# Nanobody variants against an Azotobacter-group adhesin

The target is an adhesin from the Azotobacter group: MALMALLFSAGTLADNDIRLRNMQLITMSHKTYLQGTGVNISGHDLENVAIDLDILKAGQVVGSRIAEARAIGADEAWRIWLPIDIAGSDGFRVRNIRSTRATSEGTAAH

The starting binder is a nanobody, numbered sequentially rather than by an antibody scheme: EVQLVESGGGVVQPGRSLRLSCAASGFLIESYGMHWVRQAPGKGLEWIGNIKVEGETKYNPSLKSLVTISRDDSTNTLYLQMNSLRAEDTAIYYCARGRGGSRRLDYWGKGTLVTVSS

Predicted structure:
Amino acid sequence: MALMALLFSAGTLADNDIRLRNMQLITMSHKTYLQGTGVNISGHDLENVAIDLDILKAGQVVGSRIAEARAIGADEAWRIWLPIDIAGSDGFRVRNIRSTRATSEGTAAH
Amino acid sequence: EVQLVESGGGVVQPGRSLRLSCAASGFLIESYGMHWVRQAPGKGLEWIGNIKVEGETKYNPSLKSLVTISRDDSTNTLYLQMNSLRAEDTAIYYCARGRGGSRRLDYWGKGTLVTVSS
């Protein structure tokens, strides 16, 4: 059976609420991290933001990870820094981006 | 610690141009919407405009043709270019960090005074 997977790495990936920028795997001191920026483009405060990721080795999914932020205000950016503890990983794929738009109730002051 | 420091104000003659700077520390200006606001003597605050995280600018319609907002992410500095200055542009000019888009401005600088006078 042929593997029919779309692979997304580095660059821009967006849904209606979050635009990802400069996503890349970085290896430092023998540890691998996913680094990037998530920009809230929704016009609303967002809560429970999650990026569901497949971790790849030689084009095959070898694990999954979730990058999470509790809250990202409208027109704010989240700096993503996620450890990847999967030996030999050399890629990733964004499967899904999830968030909840914050209700206007109780959002008056900081 | 978040800090914003405006500079570049002073006394200028009508018709001249002036560029104000706002040095930010304790956060990256590229991660927030940033704003310019002014207050003329005896008046309320007047929003000048902003620059969004991704670089789009918006301006107060009454000032749109006279001002330009830009930023330099490598020096963490916000700029306000003002052209064709008039006496009514005399004000204290503040930079401020936006939260929730433009709904609130949580940190402000101390301001820099611009006096437009013959």

All structures and outcomes below come from comparing computed models of the interface, and none is measured.

1. The first candidate carries S31D/K52D. In the starting binder, S31 in CDR1 makes a backbone-to-backbone hydrogen bond with target A77, and K52 in CDR2 rests against target D75. With the binder so modified, its predicted affinity falls sharply, and the starting design remains the current lead. No reliable bound arrangement emerges. Repulsion between the new aspartates and target D75 and E76 is plausible, though neither replacement is tested alone.

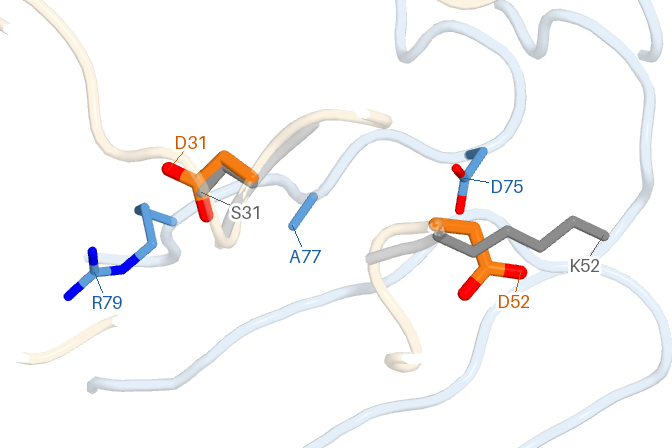
S31D/K52D overlaid on the earlier pose near target D75, A77 and R79, with old side chains gray, new ones orange and target residues blue. Only one of the repeated predictions is pictured each time, with dashes for its possible hydrogen bonds; the text counts only contacts that most of the models share.

2. S31A/R104N changes the serine bonded to target A77 and a CDR3 arginine that lies against target H110. The bottom line is much poorer predicted binding. The model cannot place this binder with confidence. Alanine can still make a backbone hydrogen bond, so the cost may lie in losing the serine hydroxyl, the arginine's contact, or both.

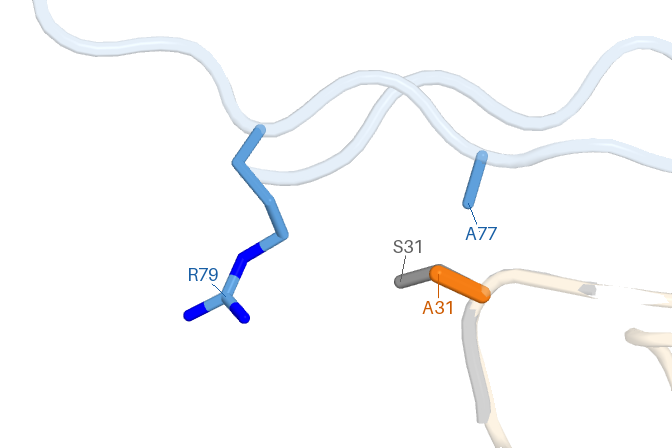
S31A overlaid on the earlier pose, beside target A77 and R79.

3. L28Y/V53I alters a CDR1 leucine that grazes target R79 and a CDR2 valine that nestles against target V39, D75 and E76, with a backbone hydrogen bond to D75. The pair is unfavorable for predicted binding. Its new contacts are uncertain. Isoleucine may overfill a space suited to valine, but the tyrosine could also contribute.

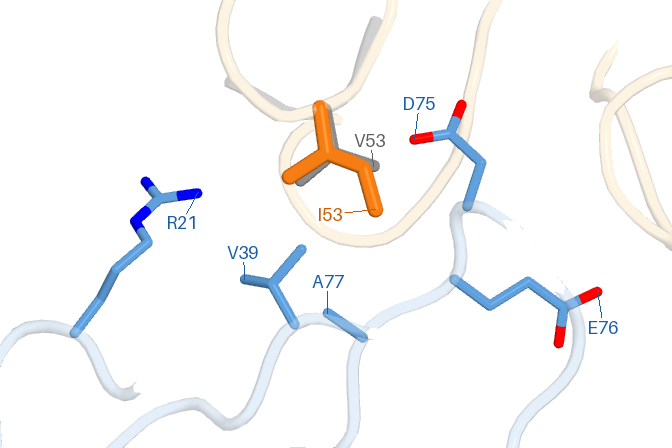
V53I among target V39, D75 and E76.

4. Y32V replaces the CDR1 tyrosine that lies against target E76. With this replacement, modelled binding weakens greatly. The binder has no well-defined position on the target. A short, branched valine probably cannot cover the glutamate side chain as a broad aromatic ring does.

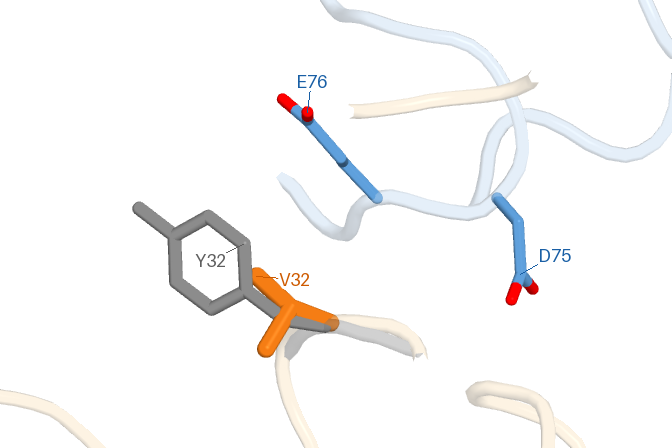
Y32V overlaid on the earlier pose, beside target D75 and E76.

5. Y32N/V53D changes two residues that touch target E76, of which the valine also meets target V39 and D75. In a word, the prediction is worse, and by a wide margin. No dependable complex is obtained. Asparagine lacks the ring, and aspartate puts negative charge beside two acidic target residues, so either could be responsible.

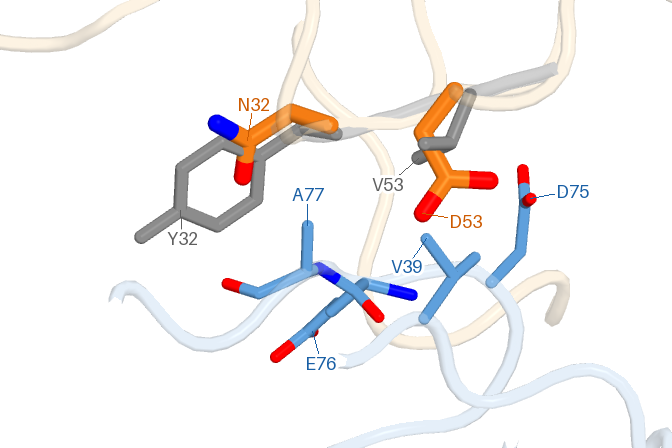
Y32N/V53D overlaid on the earlier pose, near target V39, D75 and E76.

6. R103N replaces a CDR3 arginine that forms a salt bridge with target D45. This variant is predicted to bind about as well as the current lead and is not carried forward. Binder N103 finds no steady partner, while the backbone of binder G101 gains a hydrogen bond to D45. The salt bridge appears dispensable, perhaps because the loop can engage the same aspartate another way.

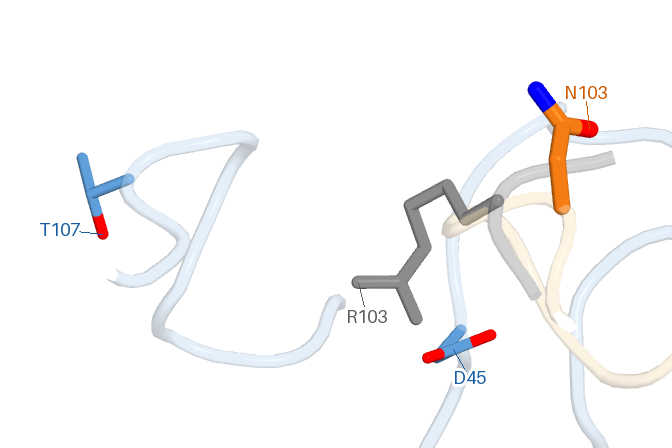
R103N with target D45 and T107.

7. R99Y/R104L replaces two CDR3 arginines: R99 lies against target E76 and forms a salt bridge with it, and R104 touches target H110. Through these replacements, the binder's computed affinity drops steeply. Its placement becomes unreliable. Losing the charge partner of E76 is a reasonable explanation, although the change at binder position 104 may share the blame.

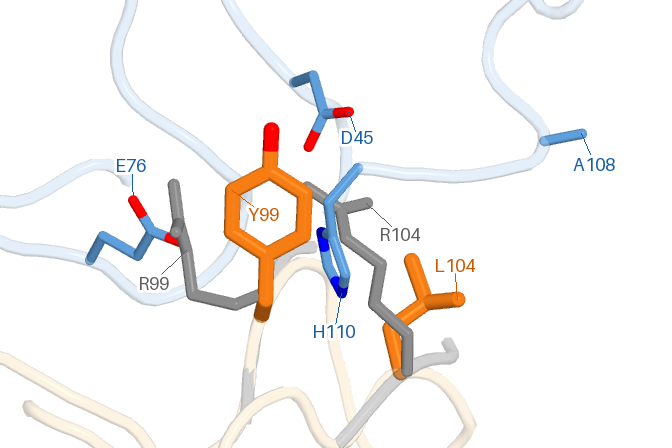
R99Y/R104L overlaid on the earlier pose, near target D45, E76 and H110.

8. G100E/G101D gives side chains to two CDR3 glycines. Binder G100 brushes target D45, A74 and E76, and G101 shares a backbone hydrogen bond with target A74. The upshot is far poorer predicted binding. No trustworthy contacts can be read from the model. The added carboxylates probably repel this acidic patch, and the loop may also need a glycine's flexibility.

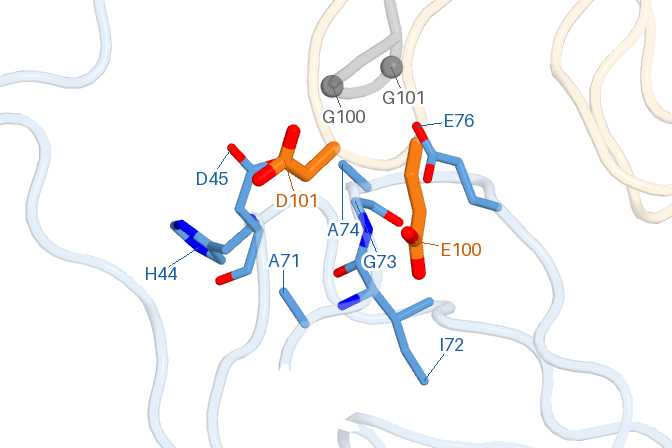
G100E/G101D overlaid on the earlier pose, near target D45, A74 and E76.

9. L28F replaces the leucine that only lightly touches target R79. The replacement is favorable for predicted binding, and this candidate becomes the current lead. Binder F28 now sits firmly against R79. An aromatic face suits arginine's flat, positively charged end, which probably explains the gain.

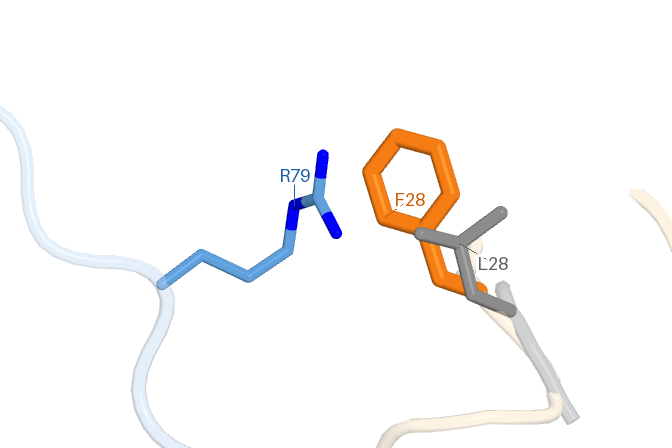
L28F beside target R79.

10. G33N/G100L is made on the lead carrying F28. Here binder G33 in CDR1 just reaches target D75, and the backbone of G100 hydrogen bonds to target E76. With this pair, predicted binding weakens severely. The model finds no convincing fit. One or both glycines may lie too close to the target to leave room for a side chain.

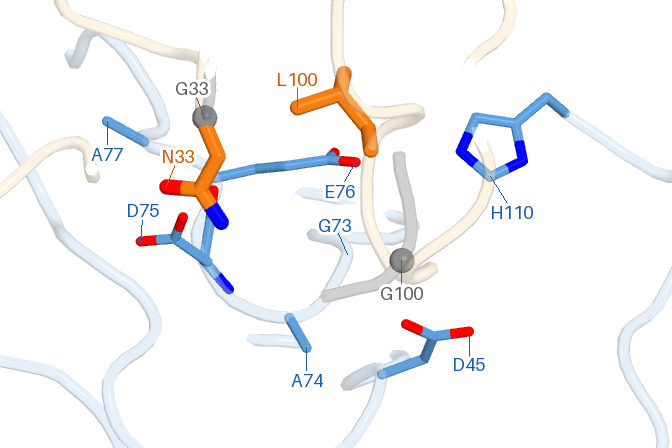
G33N/G100L overlaid on the earlier pose, near target D45, D75 and E76.

11. S31P/G101R changes two residues that pair with the target's backbone: S31 with target A77, which it also leans against, and G101 with target A74. Summed up briefly, the prediction is much worse. The bound arrangement is unresolved. Proline has no backbone NH and restricts loop shape, while arginine adds considerable bulk, so either might disturb the pairing.

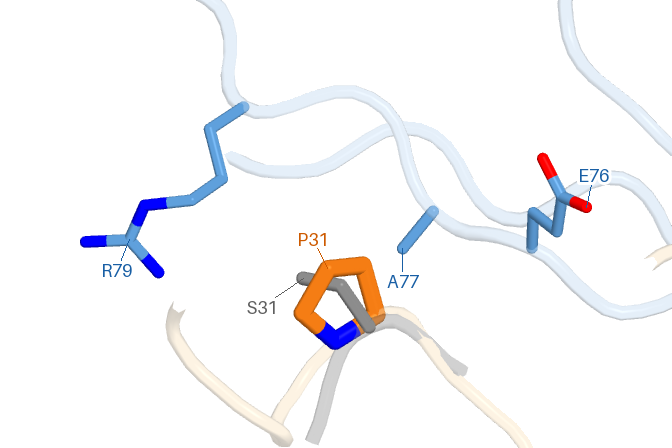
S31P overlaid on the earlier pose, beside target E76, A77 and R79.

12. V53I/R103F alters the valine seated against target V39, D75 and E76, and the arginine paired with target D45. The variant is expected to bind far less avidly than the current lead. Its contacts cannot be assigned reliably. Since R103N is tolerated and both candidates containing V53I lose ground, suspicion falls on isoleucine, although phenylalanine may bring its own penalty.

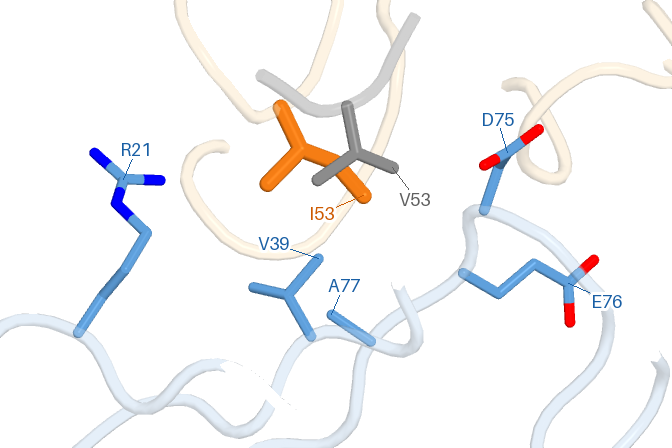
V53I with target R21, V39, D75 and E76.

13. F28W/G101Q enlarges the ring lying against target R79 and replaces the glycine bonded to target A74. With the binder modified this way, predicted affinity holds steady, and the current lead stays. Binder W28 still covers R79, while Q101 rests against target H44 and D45 and hydrogen bonds with D45. Binder G33 gains a backbone bond with target D75, but R103 loses its salt bridge to D45. The gains and losses may roughly cancel.

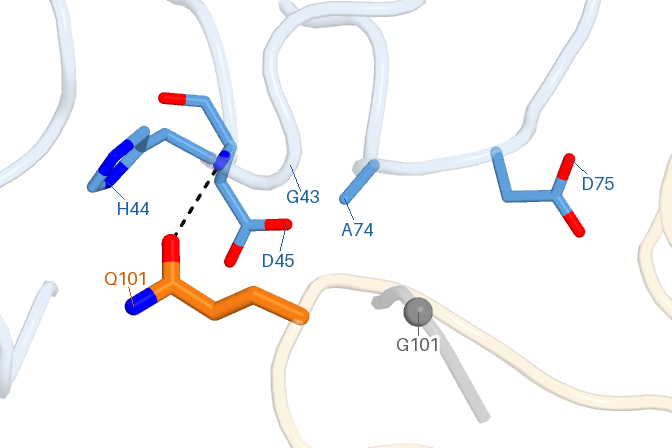
G101Q near target H44, D45 and A74.

14. E30D/K58N shortens a CDR1 glutamate that forms a salt bridge with target R79 and replaces a CDR2 lysine with no steady target contact. The bottom line is improved predicted binding, and both replacements join F28 in the current lead. Binder D30 keeps the salt bridge, and N58 likewise has no lasting partner. The contacts alone do not explain the gain.

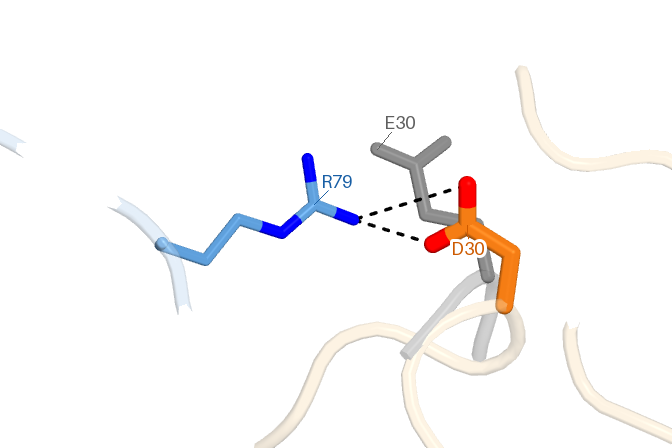
E30D beside target R79.

15. E54Y/R99K changes two charged residues. Binder E54 in CDR2 touches target V39 and R19, forming a salt bridge with R19, while binder R99 pairs with target E76. The combination is strongly unfavorable for predicted binding. No credible docking results. Tyrosine gives up the charge that complements R19, and lysine stays positive but lacks arginine's reach and forked end, so either loss could matter.

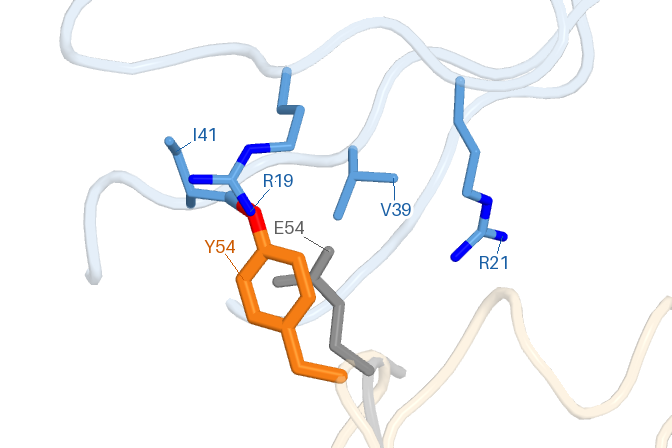
E54Y among target R19, R21, V39 and I41.

16. F28H/K52N replaces the ring against target R79 and the lysine against target D75. With these replacements, computed binding weakens dramatically. The binder's position is left in doubt. Histidine is probably a poorer partner for arginine than phenylalanine is, and asparagine removes positive charge near D75, but the two effects cannot be separated.

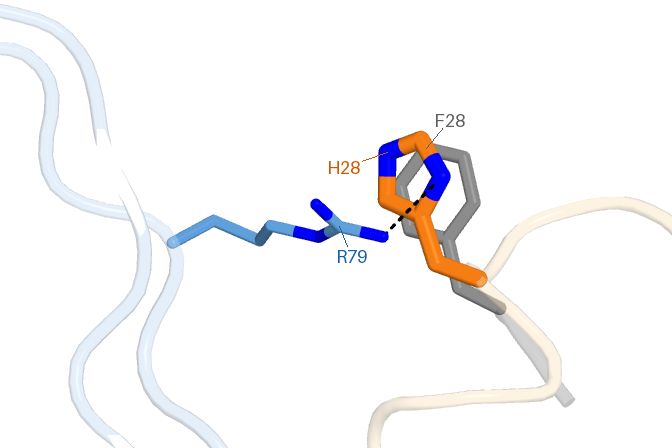
F28H beside target R79.

17. Y32K puts a lysine where tyrosine lies against target E76. In two words, the predicted result is far worse. Binder K32 touches E76 and forms a salt bridge with it, but binder R99 loses both its contact and its salt bridge there. Binder G101 also trades its backbone bond with target A74 for one to target D45. The lysine seems to displace an existing partner while sacrificing the ring, so a new charge pair need not be a net gain.

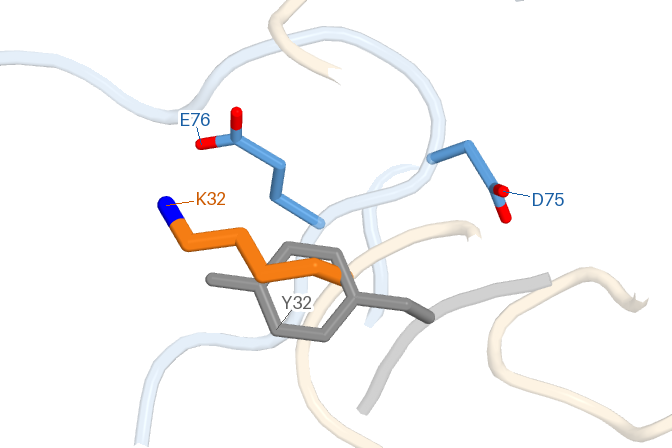
Y32K with target D75 and E76.

18. D30E restores glutamate in place of the aspartate paired with target R79, leaving binder N58 as it is. This variant is predicted to bind less avidly than the current lead, so D30 stays. Binder E30 still makes the salt bridge, and the shorter aspartate may simply hold it with less loss of flexibility. Because it isolates position 30, this comparison suggests that E30D contributes to the gain in candidate 14.

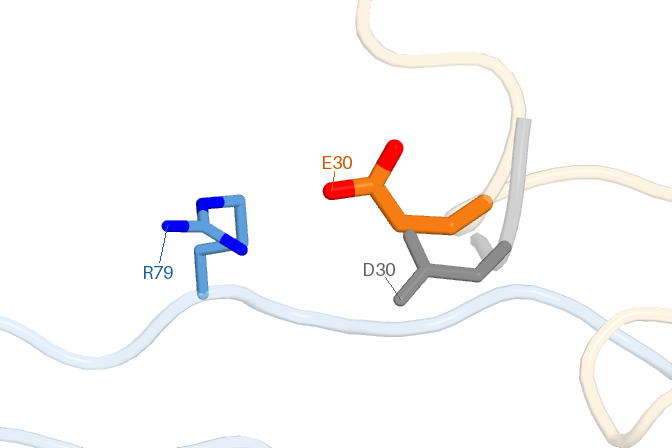
D30E beside target R79.

19. G101A/R103G changes the glycine bonded to the backbone of target A74 and the arginine paired with target D45. Through this pair, the binder's predicted affinity rises, and the candidate becomes the current lead. The backbone of binder A101 now bonds to D45 instead of A74, G103 has no steady contact, and binder G33 gains a backbone bond with target D75. Moving the glycine along the loop may let the binder settle more closely, though neither replacement can take the credit alone.

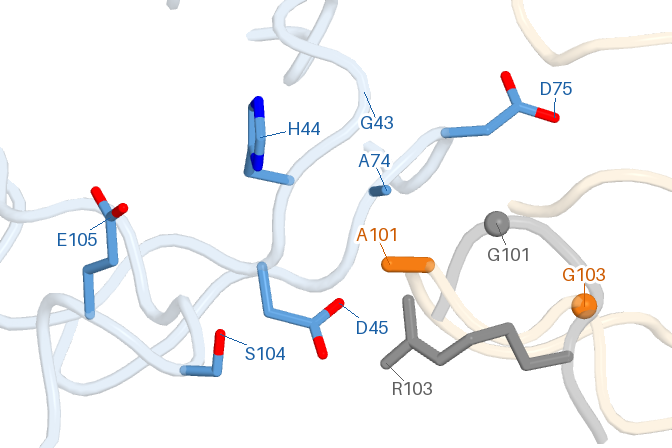
G101A/R103G near target H44, D45, A74 and D75.

The best design overall is candidate 19, which carries L28F/E30D/K58N/G101A/R103G. It is predicted to bind far better than the starting binder, and its interface is modelled with confidence.

Its sequence is: EVQLVESGGGVVQPGRSLRLSCAASGFFIDSYGMHWVRQAPGKGLEWIGNIKVEGETNYNPSLKSLVTISRDDSTNTLYLQMNSLRAEDTAIYYCARGRGASGRLDYWGKGTLVTVSS

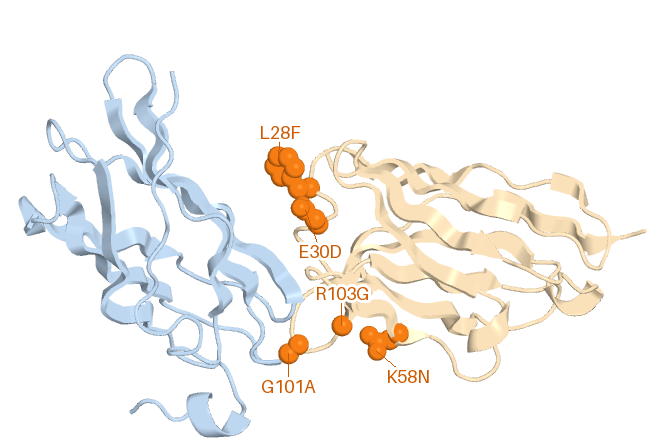
The final complex, with the target pale blue, the binder pale orange and the side chains that differ from the start shown as orange spheres.

The predictions favor a binder that fits closely around target D75, E76 and A77. Binder Y32 and R99 meet E76 with an aromatic ring and a positive charge, K52 lies against D75, and the compact, hydrophobic V53 touches both acids and target V39. Nearby, the acidic binder E54 complements target R19. The evidence is most direct for Y32, since the others are changed only in pairs.

At target R79, the models prefer phenylalanine to leucine at binder position 28, and aspartate to glutamate at position 30. Elsewhere they favor small residues that bond through the backbone: binder S31 to target A77, G33 to D75, G100 to E76 and A101 to D45. Binder position 101 also accommodates glutamine in one paired candidate, and position 103 does not need its salt bridge.

The predictions argue against losing the ring at binder position 32, even for a lysine that pairs with target E76. With less certainty, they also disfavor new acidic side chains facing target D45, D75 and E76, extra bulk at binder positions 33, 53 and 100, and replacement of binder S31, K52, E54, R99 or R104.